Designing an antibody Fv against a BON domain-containing protein

The target is a BON domain-containing protein from Sphingobacteriaceae: MGLFDQVNKAVVNQQQQNNYGDVLKKAGINIPNLWVQDVDGTLTIAGTVPDMQTAEKAVAALKSQPGVVNVFNLLEMEDLTSKNIKMKVITQSSNLNIRKGPGTDYEIVGKAKHESQVQLIKKMYNDWYYVRTEDGVEGFSSANYLQGI

The starting Fv, numbered sequentially along each chain, is: VH: EVQLVESGPALVKPTQTLTLTCSFSGFSLTRIFATVSWIRQPPGKALEWLALIMNLPFEEYITYSSSLKTRLTISKDTSKSQVVLTMTNMDPVDTATYYCARSKINFAENKWAIDLWGRGTLVTVSS VL: QPVLTQPPSASGTPGQRVTISCSGSSSNIGSLGVSWYQQVPGTAPKLLIYGNDERPSGVPDRFSGSKSATSASLAISGLQSEDEADYYCAALDSSGSLRVVFGGGTKLTVL

Predicted starting complex, target first:
């Protein structure tokens, strides 16, 4: 179902959002743009939280629920576009891969040139940054190869 | 700072395809549930929603007005900070002001609203 | 026909309280609530009420909203001449794919 119907409403399960939203609310955590998917006790949580402590508390609250086997954390920090932050690509010699998601298993959608600058758009809590290259490519890159200017 | 700006042709001939661009600044569409809609308003008439595109983890969620579905395509280009609507086979009855608009959704609290509107762009369909 | 039903017009004199109704269903107002928009002629709509009864910053407290199971009401107390505008209710309908639905609009005249 979900793999074949990427624009289908079935991907957005409102009852799951309500249920896990209540769990987080009881733990004192408010994530207005919360998204949670539960596949046989493997949860994926996404949304925007202000700091690592809040992200860790949210994951812990979900892990404590009956039937939860694992929690995959895709929580993110606030968008930084308005701050216009630039970072330098600090690879040794190669161009830096820009990916569709925050991990090495995601499809490469472009590259940032060695020693070029990228604009920092947002940070993930797993040391992946969402960036925009000088050529206008947007996507995720490992923070290990980026340095603040 | 935070704004949406519609652009496109002011005059379109019948049967032509309309392409409208919504350029946004001061925010990003990478945030979970970030949503942009296109809405039109014929002169002197009510608002009519056309389409939305909403950001989900690893995919986009797209819906269309049921009556116009076969004529509409919405897409986004995050590298250009744009959302694009195309509408095929334009007719004089499609003359309207076209708005792009941002909405926010909180499914956990059962709340939704359009919190930012563009100025709108008038599209006249005439021979 | 609009999915949400509003009266086509309303009127009042300065200082009065006016209400505008919005009738929907369990799949829209009853699911994700209602929001209200003010549109002064020649301008884009402006968010007036969200989350059924919440006012964004800058909206006077004489505007208030309420909701019952499948219907909603906008109230304007202390009516002023600048309140003369079109008012729309809107909701996100969840009966199938998520779709935005608007009311037909209410033209408010200040006498």
């Amino acid at each position: 179902m979900g793999l074949f119907d990427q624009v289908n409403k079935a991907v957005v399960n409102q009852q799951q959002q309500n249920n896990y939203g209540d769990v987080l609310k009881k733990a004192g955590i408010n994530i207005p743009n919360l998204w949670v998917q539960d596949v046989d006790g493997t949860l994926t949580i996404a949304g925007t939280v202000p700091d690592m402590q809040t992200a860790e508390k949210a994951v812990a609250a979900l892990k404590s629920q009956p039937g939860v086997v694992n929690v995959f954390n895709l929580l993110e920090m606030e968008d930084l576009t308005s701050k216009n932050i630039k970072m330098k690509v600090i690879t040794q010699s190669s161009n830096l891969n820009i990916r569709k998601g925050p991990g090495t298993d995601y499809e490469i959608v472009g590259k940032a040139k060695h020693e070029s600058q990228v604009q920092l758009i947002k940070k993930m809590y797993n040391d992946w940054y969402y960036v925009r290259t000088e050529d206008g490519v947007e996507g995720f890159s490992s923070a290990n190869y980026l340095q603040g200017i | 700072e935070v704004q949406l700006v519609e652009s496109g042709p002011a005059l379109v001939k019948p049967t032509q395809t309309l392409t409208l661009t919504c350029s946004f600044s001061g925010f990003s569409l990478t945030r979970i549930f970030a949503t942009v809609s296109w809405i039109r308003q014929p002169p002197g008439k009510a608002l009519e929603w056309l389409a939305l595109i909403m950001n989900l983890p690893f995919e986009e969620y797209i819906t269309y007005s049921s009556s116009l579905k076969t004529r509409l395509t919405i897409s986004k280009d995050t590298s250009k900070s744009q959302v694009v609507l195309t509408m095929t086979n334009m007719d004089p009855v499609d003359t309207a002001t076209y708005y792009c608009a941002r909405s926010k959704i909180n499914f956990a609290e059962n709340k939704w609203a359009i919190d930012l509107w563009g100025r709108g762009t008038l599209v006249t369909v005439s021979s | 026909q609009p999915v949400l039903t509003q009266p086509p017009s309303a009127s009042g004199t300065p200082g009065q309280r006016v209400t505008i109704s919005c009738s929907g269903s369990s799949s829209n107002i009853g699911s994700l609530g209602v929001s209200w928009y003010q549109q002064v002629p020649g301008t884009a709509p402006k968010l007036l009420i969200y989350g059924n009864d919440e006012r964004p910053s800058g909206v006077p407290d004489r505007f208030s909203g309420s909701k019952s199971a499948t219907s909603a009401s906008l109230a304007i107390s202390g009516l002023q001449s600048e309140d003369e505008a079109d008012y729309y209710c809107a909701a996100l309908d969840s009966s199938g794919s998520l779709r935005v639905v608007f009311g037909g609009g209410t033209k408010l005249t200040v006498l």

All structures and binding effects described here are predictions, and none has been measured.

The first mutant combines heavy-chain I32L, F107I and E109N. In the starting design, which is the initial reference, I32 packs against target A46 and G47 and hydrogen-bonds through its backbone to target N33. F107 rests on target Q17, and E109 forms a salt bridge with target K25. Predicted binding is weaker, and the mutant cannot be placed reliably. Losing the charge pair or the aromatic ring could each contribute.

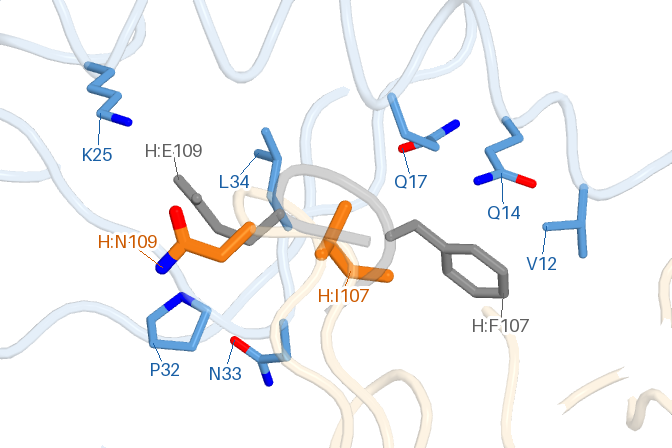
Heavy-chain F107I and E109N overlaid on the reference pose near target Q17 and K25, with old side chains gray, new ones orange and target residues blue. The close-ups each come from a single predicted structure, whose polar contacts are dashed; only those that persist from model to model count as bonds in the text.

Heavy-chain Y61F, I105E, N106Y and E109I come next. Y61 lies against target N8, I105 grazes target P32, N106 packs on that proline, and E109 pairs with target K25. The result is a large predicted loss, with no dependable binding geometry. The salt bridge is again impossible, though the other mutations may matter as much.

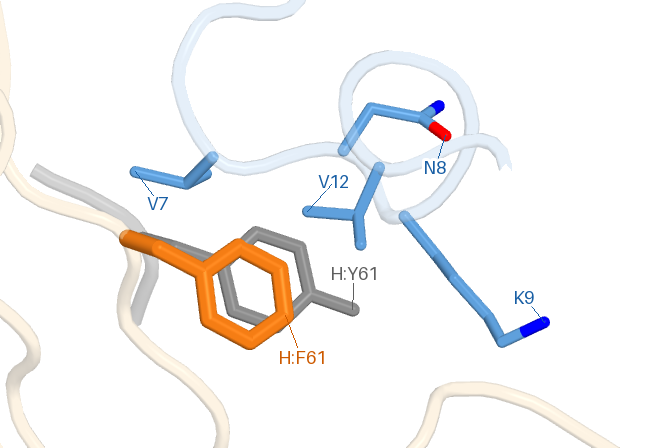
Heavy-chain Y61F overlaid on the reference pose near target V7, N8 and K9.

Heavy-chain R31T and F107Y are then joined with light-chain S97K. R31 contacts target T48 and F107 contacts target Q17, while S97 has no stable partner. The combination is computed to be unfavorable. Its placement is uncertain, so contacts offer no explanation.

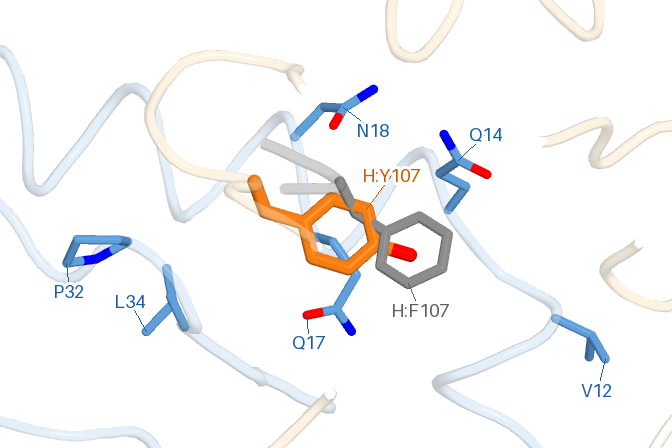
Heavy-chain F107Y near target Q14, Q17 and L34.

Heavy-chain F107Y alone adds just a hydroxyl to the ring that lies on target Q17. Predicted affinity decreases, and the pose is again unresolved. The site may lack room for the hydroxyl, or a partner to repay the cost of removing it from water.

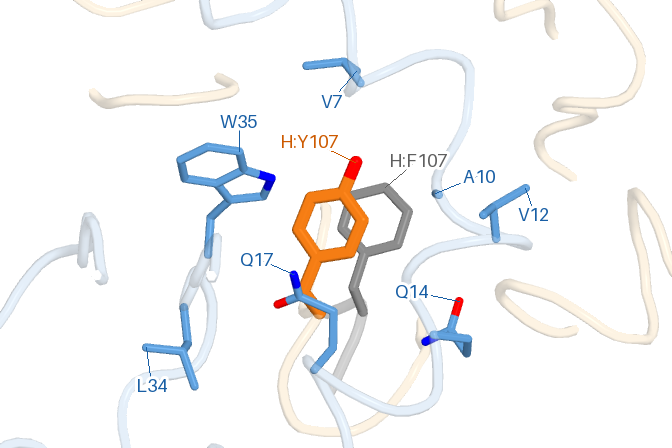
Heavy-chain F107Y among target V12, Q17, L34 and W35.

Another mutant carries heavy-chain S28D, T30E and F33Y with light-chain S97F. S28 hydrogen-bonds to target D79, T30 contacts target K122 and Y130, and F33 packs against target N33 and W35. Light-chain S97 makes no lasting contact. The set is predicted to be damaging and yields no trustworthy pose. New carboxylates near target D79 could plausibly be repelled.

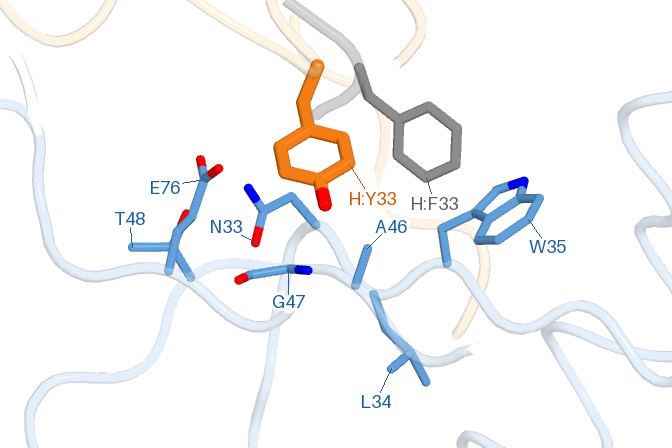
Heavy-chain F33Y overlaid on the reference pose near target N33, W35 and A46.

Heavy-chain S28T and F107A, with light-chain L32Y, alter the serine bonded to target D79, the ring on target Q17 and a leucine that brushes target Q14. Predicted binding weakens, and no clear pose emerges. Alanine gives up most of the ring's packing surface, a likely but unisolated cost.

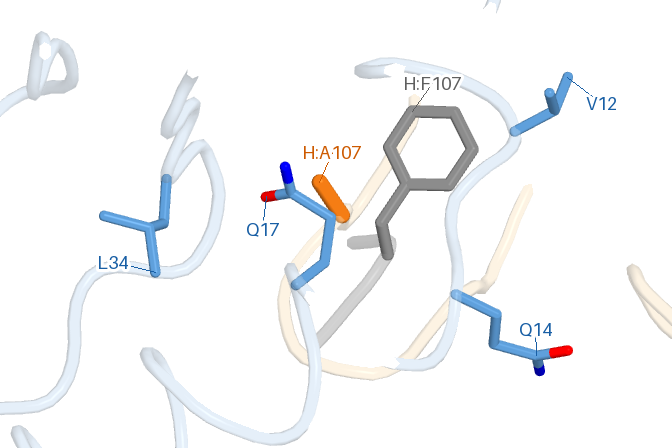
Heavy-chain F107A near target V12, Q14 and Q17.

The next combination is heavy-chain F33W, E60D, N106F and F107L. F33 sits on target N33 and W35, N106 on target P32 and F107 on target Q17, whereas E60 has no regular partner. This is a predicted loss, without a reliable model of the complex. The larger rings may crowd the interface, or leucine may substitute poorly for a flat ring.

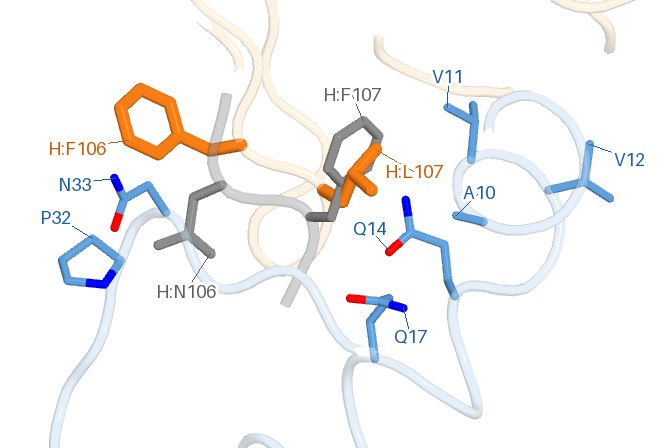
Heavy-chain F107L and N106F near target V11, Q17 and P32.

Heavy-chain I32V and F58I are tried with light-chain G96A. I32 contacts target N33, A46 and G47, F58 packs against target P102 and Y106, and G96 has no steady contact. Predicted affinity increases, and this mutant becomes the reference. Heavy-chain V32 keeps the backbone hydrogen bond to target N33, adds one to target E76, and packs against target G47 and E76. Heavy-chain I58 only skims the target loop around P102. The backbone of light-chain A96 bonds to target N8, which light-chain L98 now also contacts. Smaller heavy-chain residues may let the Fv settle differently, but no single mutation can be credited.

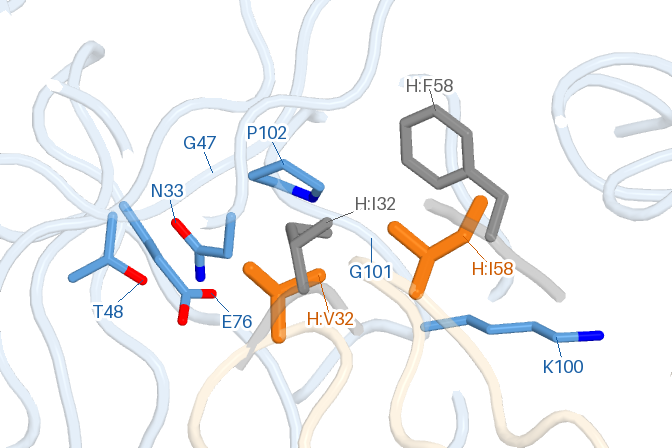
Heavy-chain I32V and F58I near target N33, G47, E76 and P102.

On this background come heavy-chain Y61R and F107L with light-chain S94V. Y61 now has no consistent partner, F107 packs among target V11, Q17 and W35, and S94 lightly touches target N8, V11 and V12. The mutant is computed to be strongly unfavorable, and its pose is undetermined. Leucine may fill the largely nonpolar site less well than phenylalanine, although it is not tested alone.

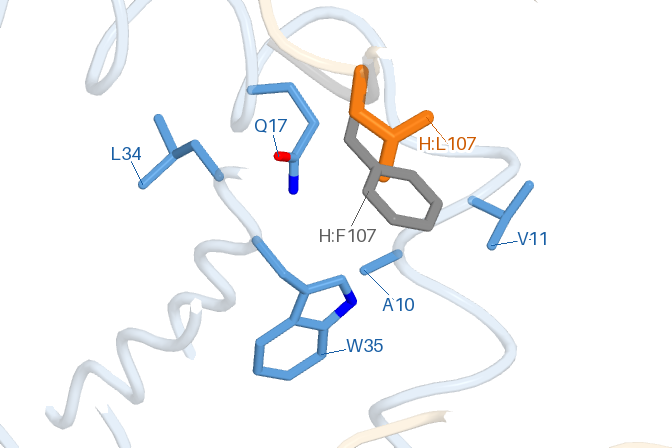
Heavy-chain F107L near target V11, Q17 and W35.

Heavy-chain T30S, P57N, E59I and F107Y follow. T30 hydrogen-bonds to target D79 and K122 and packs against target I121. P57 rests on target F4 and L74, E59 lies near the like-charged target D5, and F107 occupies its site beside target W35. Predicted binding is much weaker, with no credible pose. F107Y already carried a predicted cost alone, and a polar asparagine probably suits the proline's hydrophobic neighbors poorly.

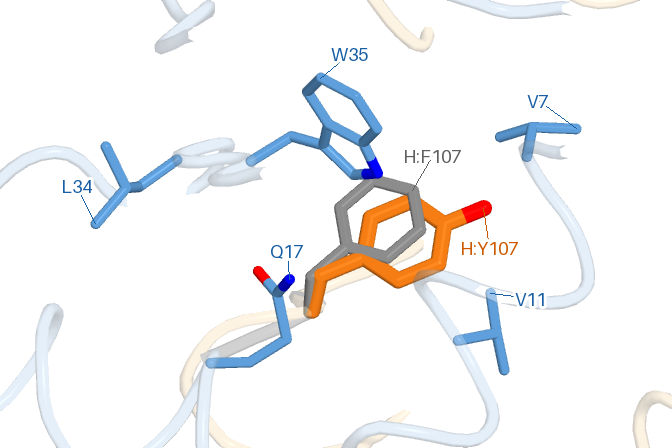
Heavy-chain F107Y overlaid on the reference pose near target V11, Q17 and W35.

Heavy-chain N110G removes a side chain that packs against target Q14. The mutation is predicted to be advantageous and enters the reference. Glycine itself scarcely meets the target, but the backbones of heavy-chain F107 and A108 now hydrogen-bond to target Q14. Heavy-chain T78 gains a backbone bond to target R132, while heavy-chain F33 loses contact with target N33. The extra room or flexibility probably lets the loop present its backbone to the glutamine.

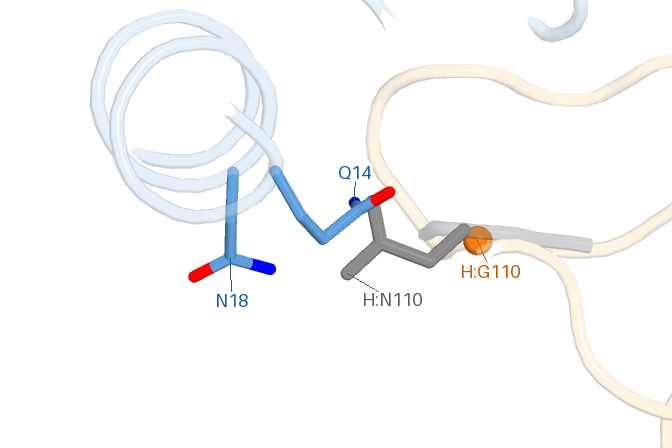
Heavy-chain N110G near target Q14 and N18.

The next mutant has heavy-chain R31S, I105W and G110R. R31 hydrogen-bonds to target T48, I105 brushes target P32 and N33, and G110 lies at the edge of target Q14. Predicted affinity falls. All the new residues make only glancing contacts, and the backbone bonds from heavy-chain V32 to target N33 and from heavy-chain F107 to target Q14 disappear. Serine cannot match the reach of arginine at 31, and a side chain at 110 may undo the benefit of glycine.

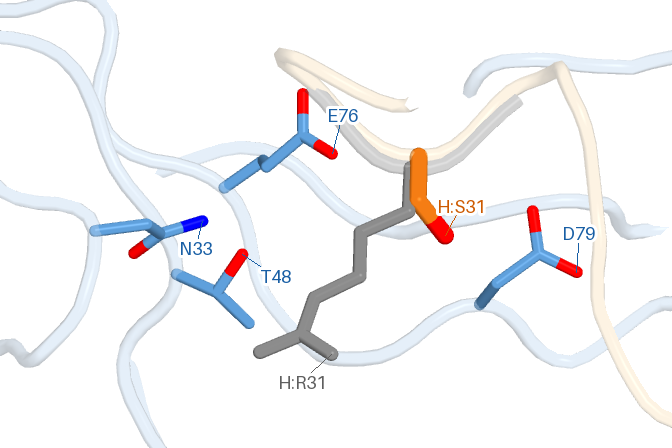
Heavy-chain R31S near target T48, E76 and D79.

Light-chain G30D changes a residue with no persistent target contact. It is predicted to be tolerated, with essentially no change, and is not kept. The aspartate also stays clear of the target, which probably explains the indifference. Elsewhere, heavy-chain I58 gains packing against target P102 and Y106, and light-chain S94 loses it against target V11.

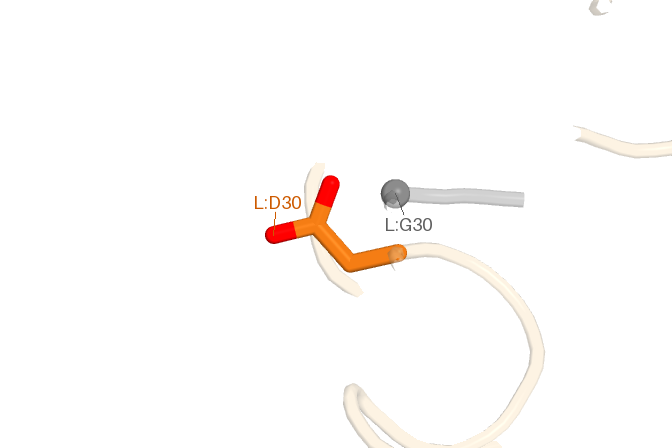
Light-chain G30D, with no target residue close enough to be drawn.

Heavy-chain E59D, I105W and N106S are combined with light-chain S31V. E59 sits close to target D5, and I105 grazes target P32 and N33. N106 hydrogen-bonds to the backbone of target P32, and light-chain S31 to that of target V11. The mutant is computed to be favorable and becomes the reference. Heavy-chain D59 forms a salt bridge with target K100, and light-chain V31 packs against target V12, while heavy-chain W105 and S106 remain peripheral. Trading a like-charge encounter for a charge pair, and adding nonpolar packing, may outweigh the lost hydrogen bonds. The individual contributions remain unresolved.

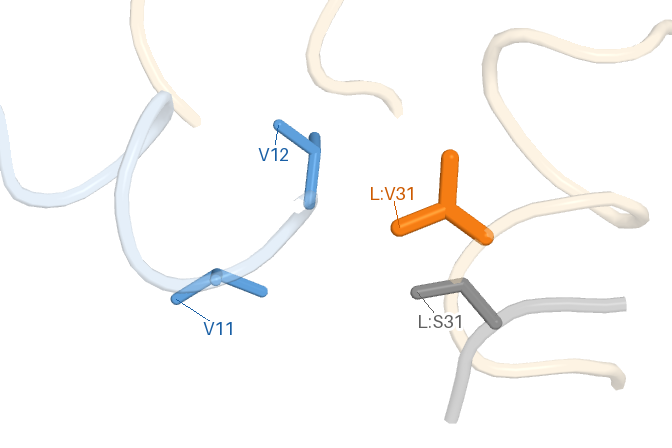
Light-chain S31V beside target V11 and V12.

Heavy-chain S106W, E109T and G110L then replace residues that, respectively, skim target P32, pair with target K25 and skim target Q14. A large predicted loss follows. W106 makes little contact despite its size, T109 has no stable partner, and L110 packs against target Q14. The missing salt bridge and the return of bulk at 110 are both plausible causes.

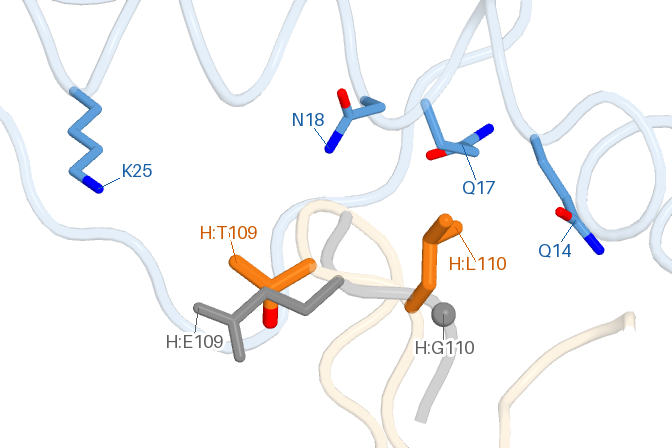
Heavy-chain G110L and E109T near target Q14, N18 and K25.

Heavy-chain P57L and S106N are tested with light-chain L32F and S94V. P57 packs against target F4 and L74, and S106 just reaches target P32. Light-chain L32 rests on target V11, and S94 brushes target N8 and V12. Predicted affinity decreases sharply, leaving the pose uncertain. Leucine preserves the nonpolar character of position 57 but not its backbone constraint, which may be part of the cost.

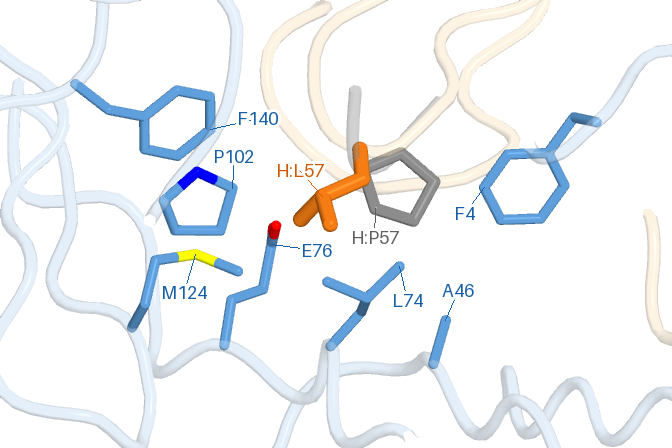
Heavy-chain P57L overlaid on the reference pose near target F4, L74 and F140.

Heavy-chain P57Q alone replaces the proline lying on target F4 and L74. It is predicted to be severely damaging, and no reliable pose is found. Since asparagine and leucine here also accompany large predicted losses, the compact, rigid ring probably matters beyond simple hydrophobicity.

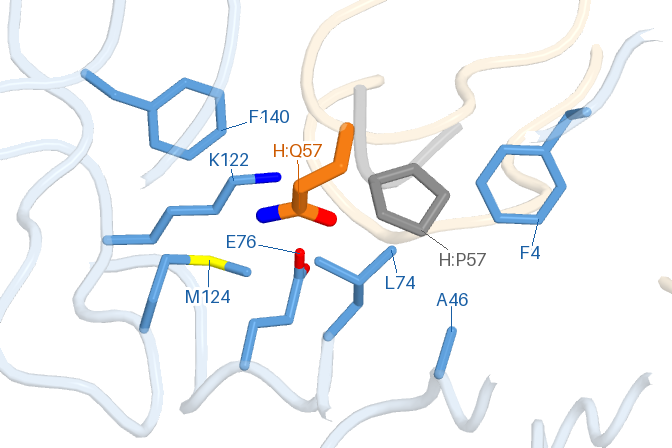
Heavy-chain P57Q overlaid on the reference pose near target F4, A46 and L74.

The best design carries heavy-chain I32V, F58I, E59D, I105W, N106S and N110G with light-chain S31V and G96A. Its interface is modelled with confidence, and its predicted binding is much stronger than that of the starting Fv.

Its sequence is: VH: EVQLVESGPALVKPTQTLTLTCSFSGFSLTRVFATVSWIRQPPGKALEWLALIMNLPIDEYITYSSSLKTRLTISKDTSKSQVVLTMTNMDPVDTATYYCARSKWSFAEGKWAIDLWGRGTLVTVSS VL: QPVLTQPPSASGTPGQRVTISCSGSSSNIGVLGVSWYQQVPGTAPKLLIYGNDERPSGVPDRFSGSKSATSASLAISGLQSEDEADYYCAALDSSASLRVVFGGGTKLTVL

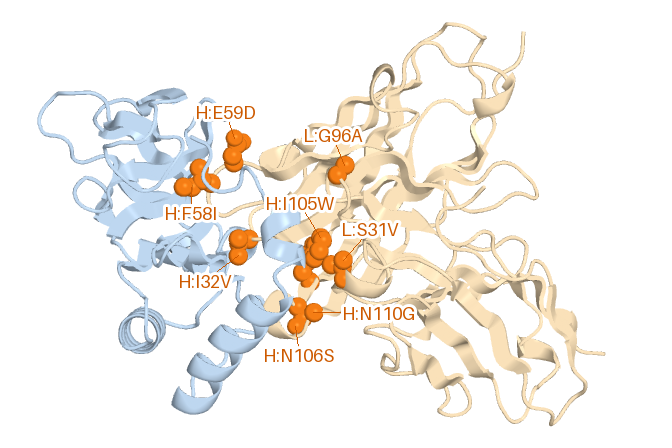
The final complex, with the target pale blue, the binder pale orange and side chains that differ from the start shown as orange spheres.

For this target, the predictions most clearly favor heavy-chain proline at 57 against target F4 and L74, phenylalanine at 107 against target V11 and W35, and glycine at 110 near target Q14. Each is supported by a single-mutation comparison.

With less direct evidence, they favor heavy-chain acids at 59 and 109 facing target K100 and K25, arginine at 31 facing target E78, and hydroxyl residues at 28 and 30 beside target D79. Nonpolar packing comes from heavy-chain V32 at target G47 and E76, F33 at target W35 and A46, and I58 at target P102 and Y106. Light-chain V31, L32 and L98 cover target V11 and V12, and the backbone of light-chain A96 bonds to target N8.

The predictions argue against replacing heavy-chain P57 or F107, even with tyrosine at 107. More tentatively, they disfavor bulk at heavy-chain 110, losing the charge at heavy-chain 109, and placing acids near target D79.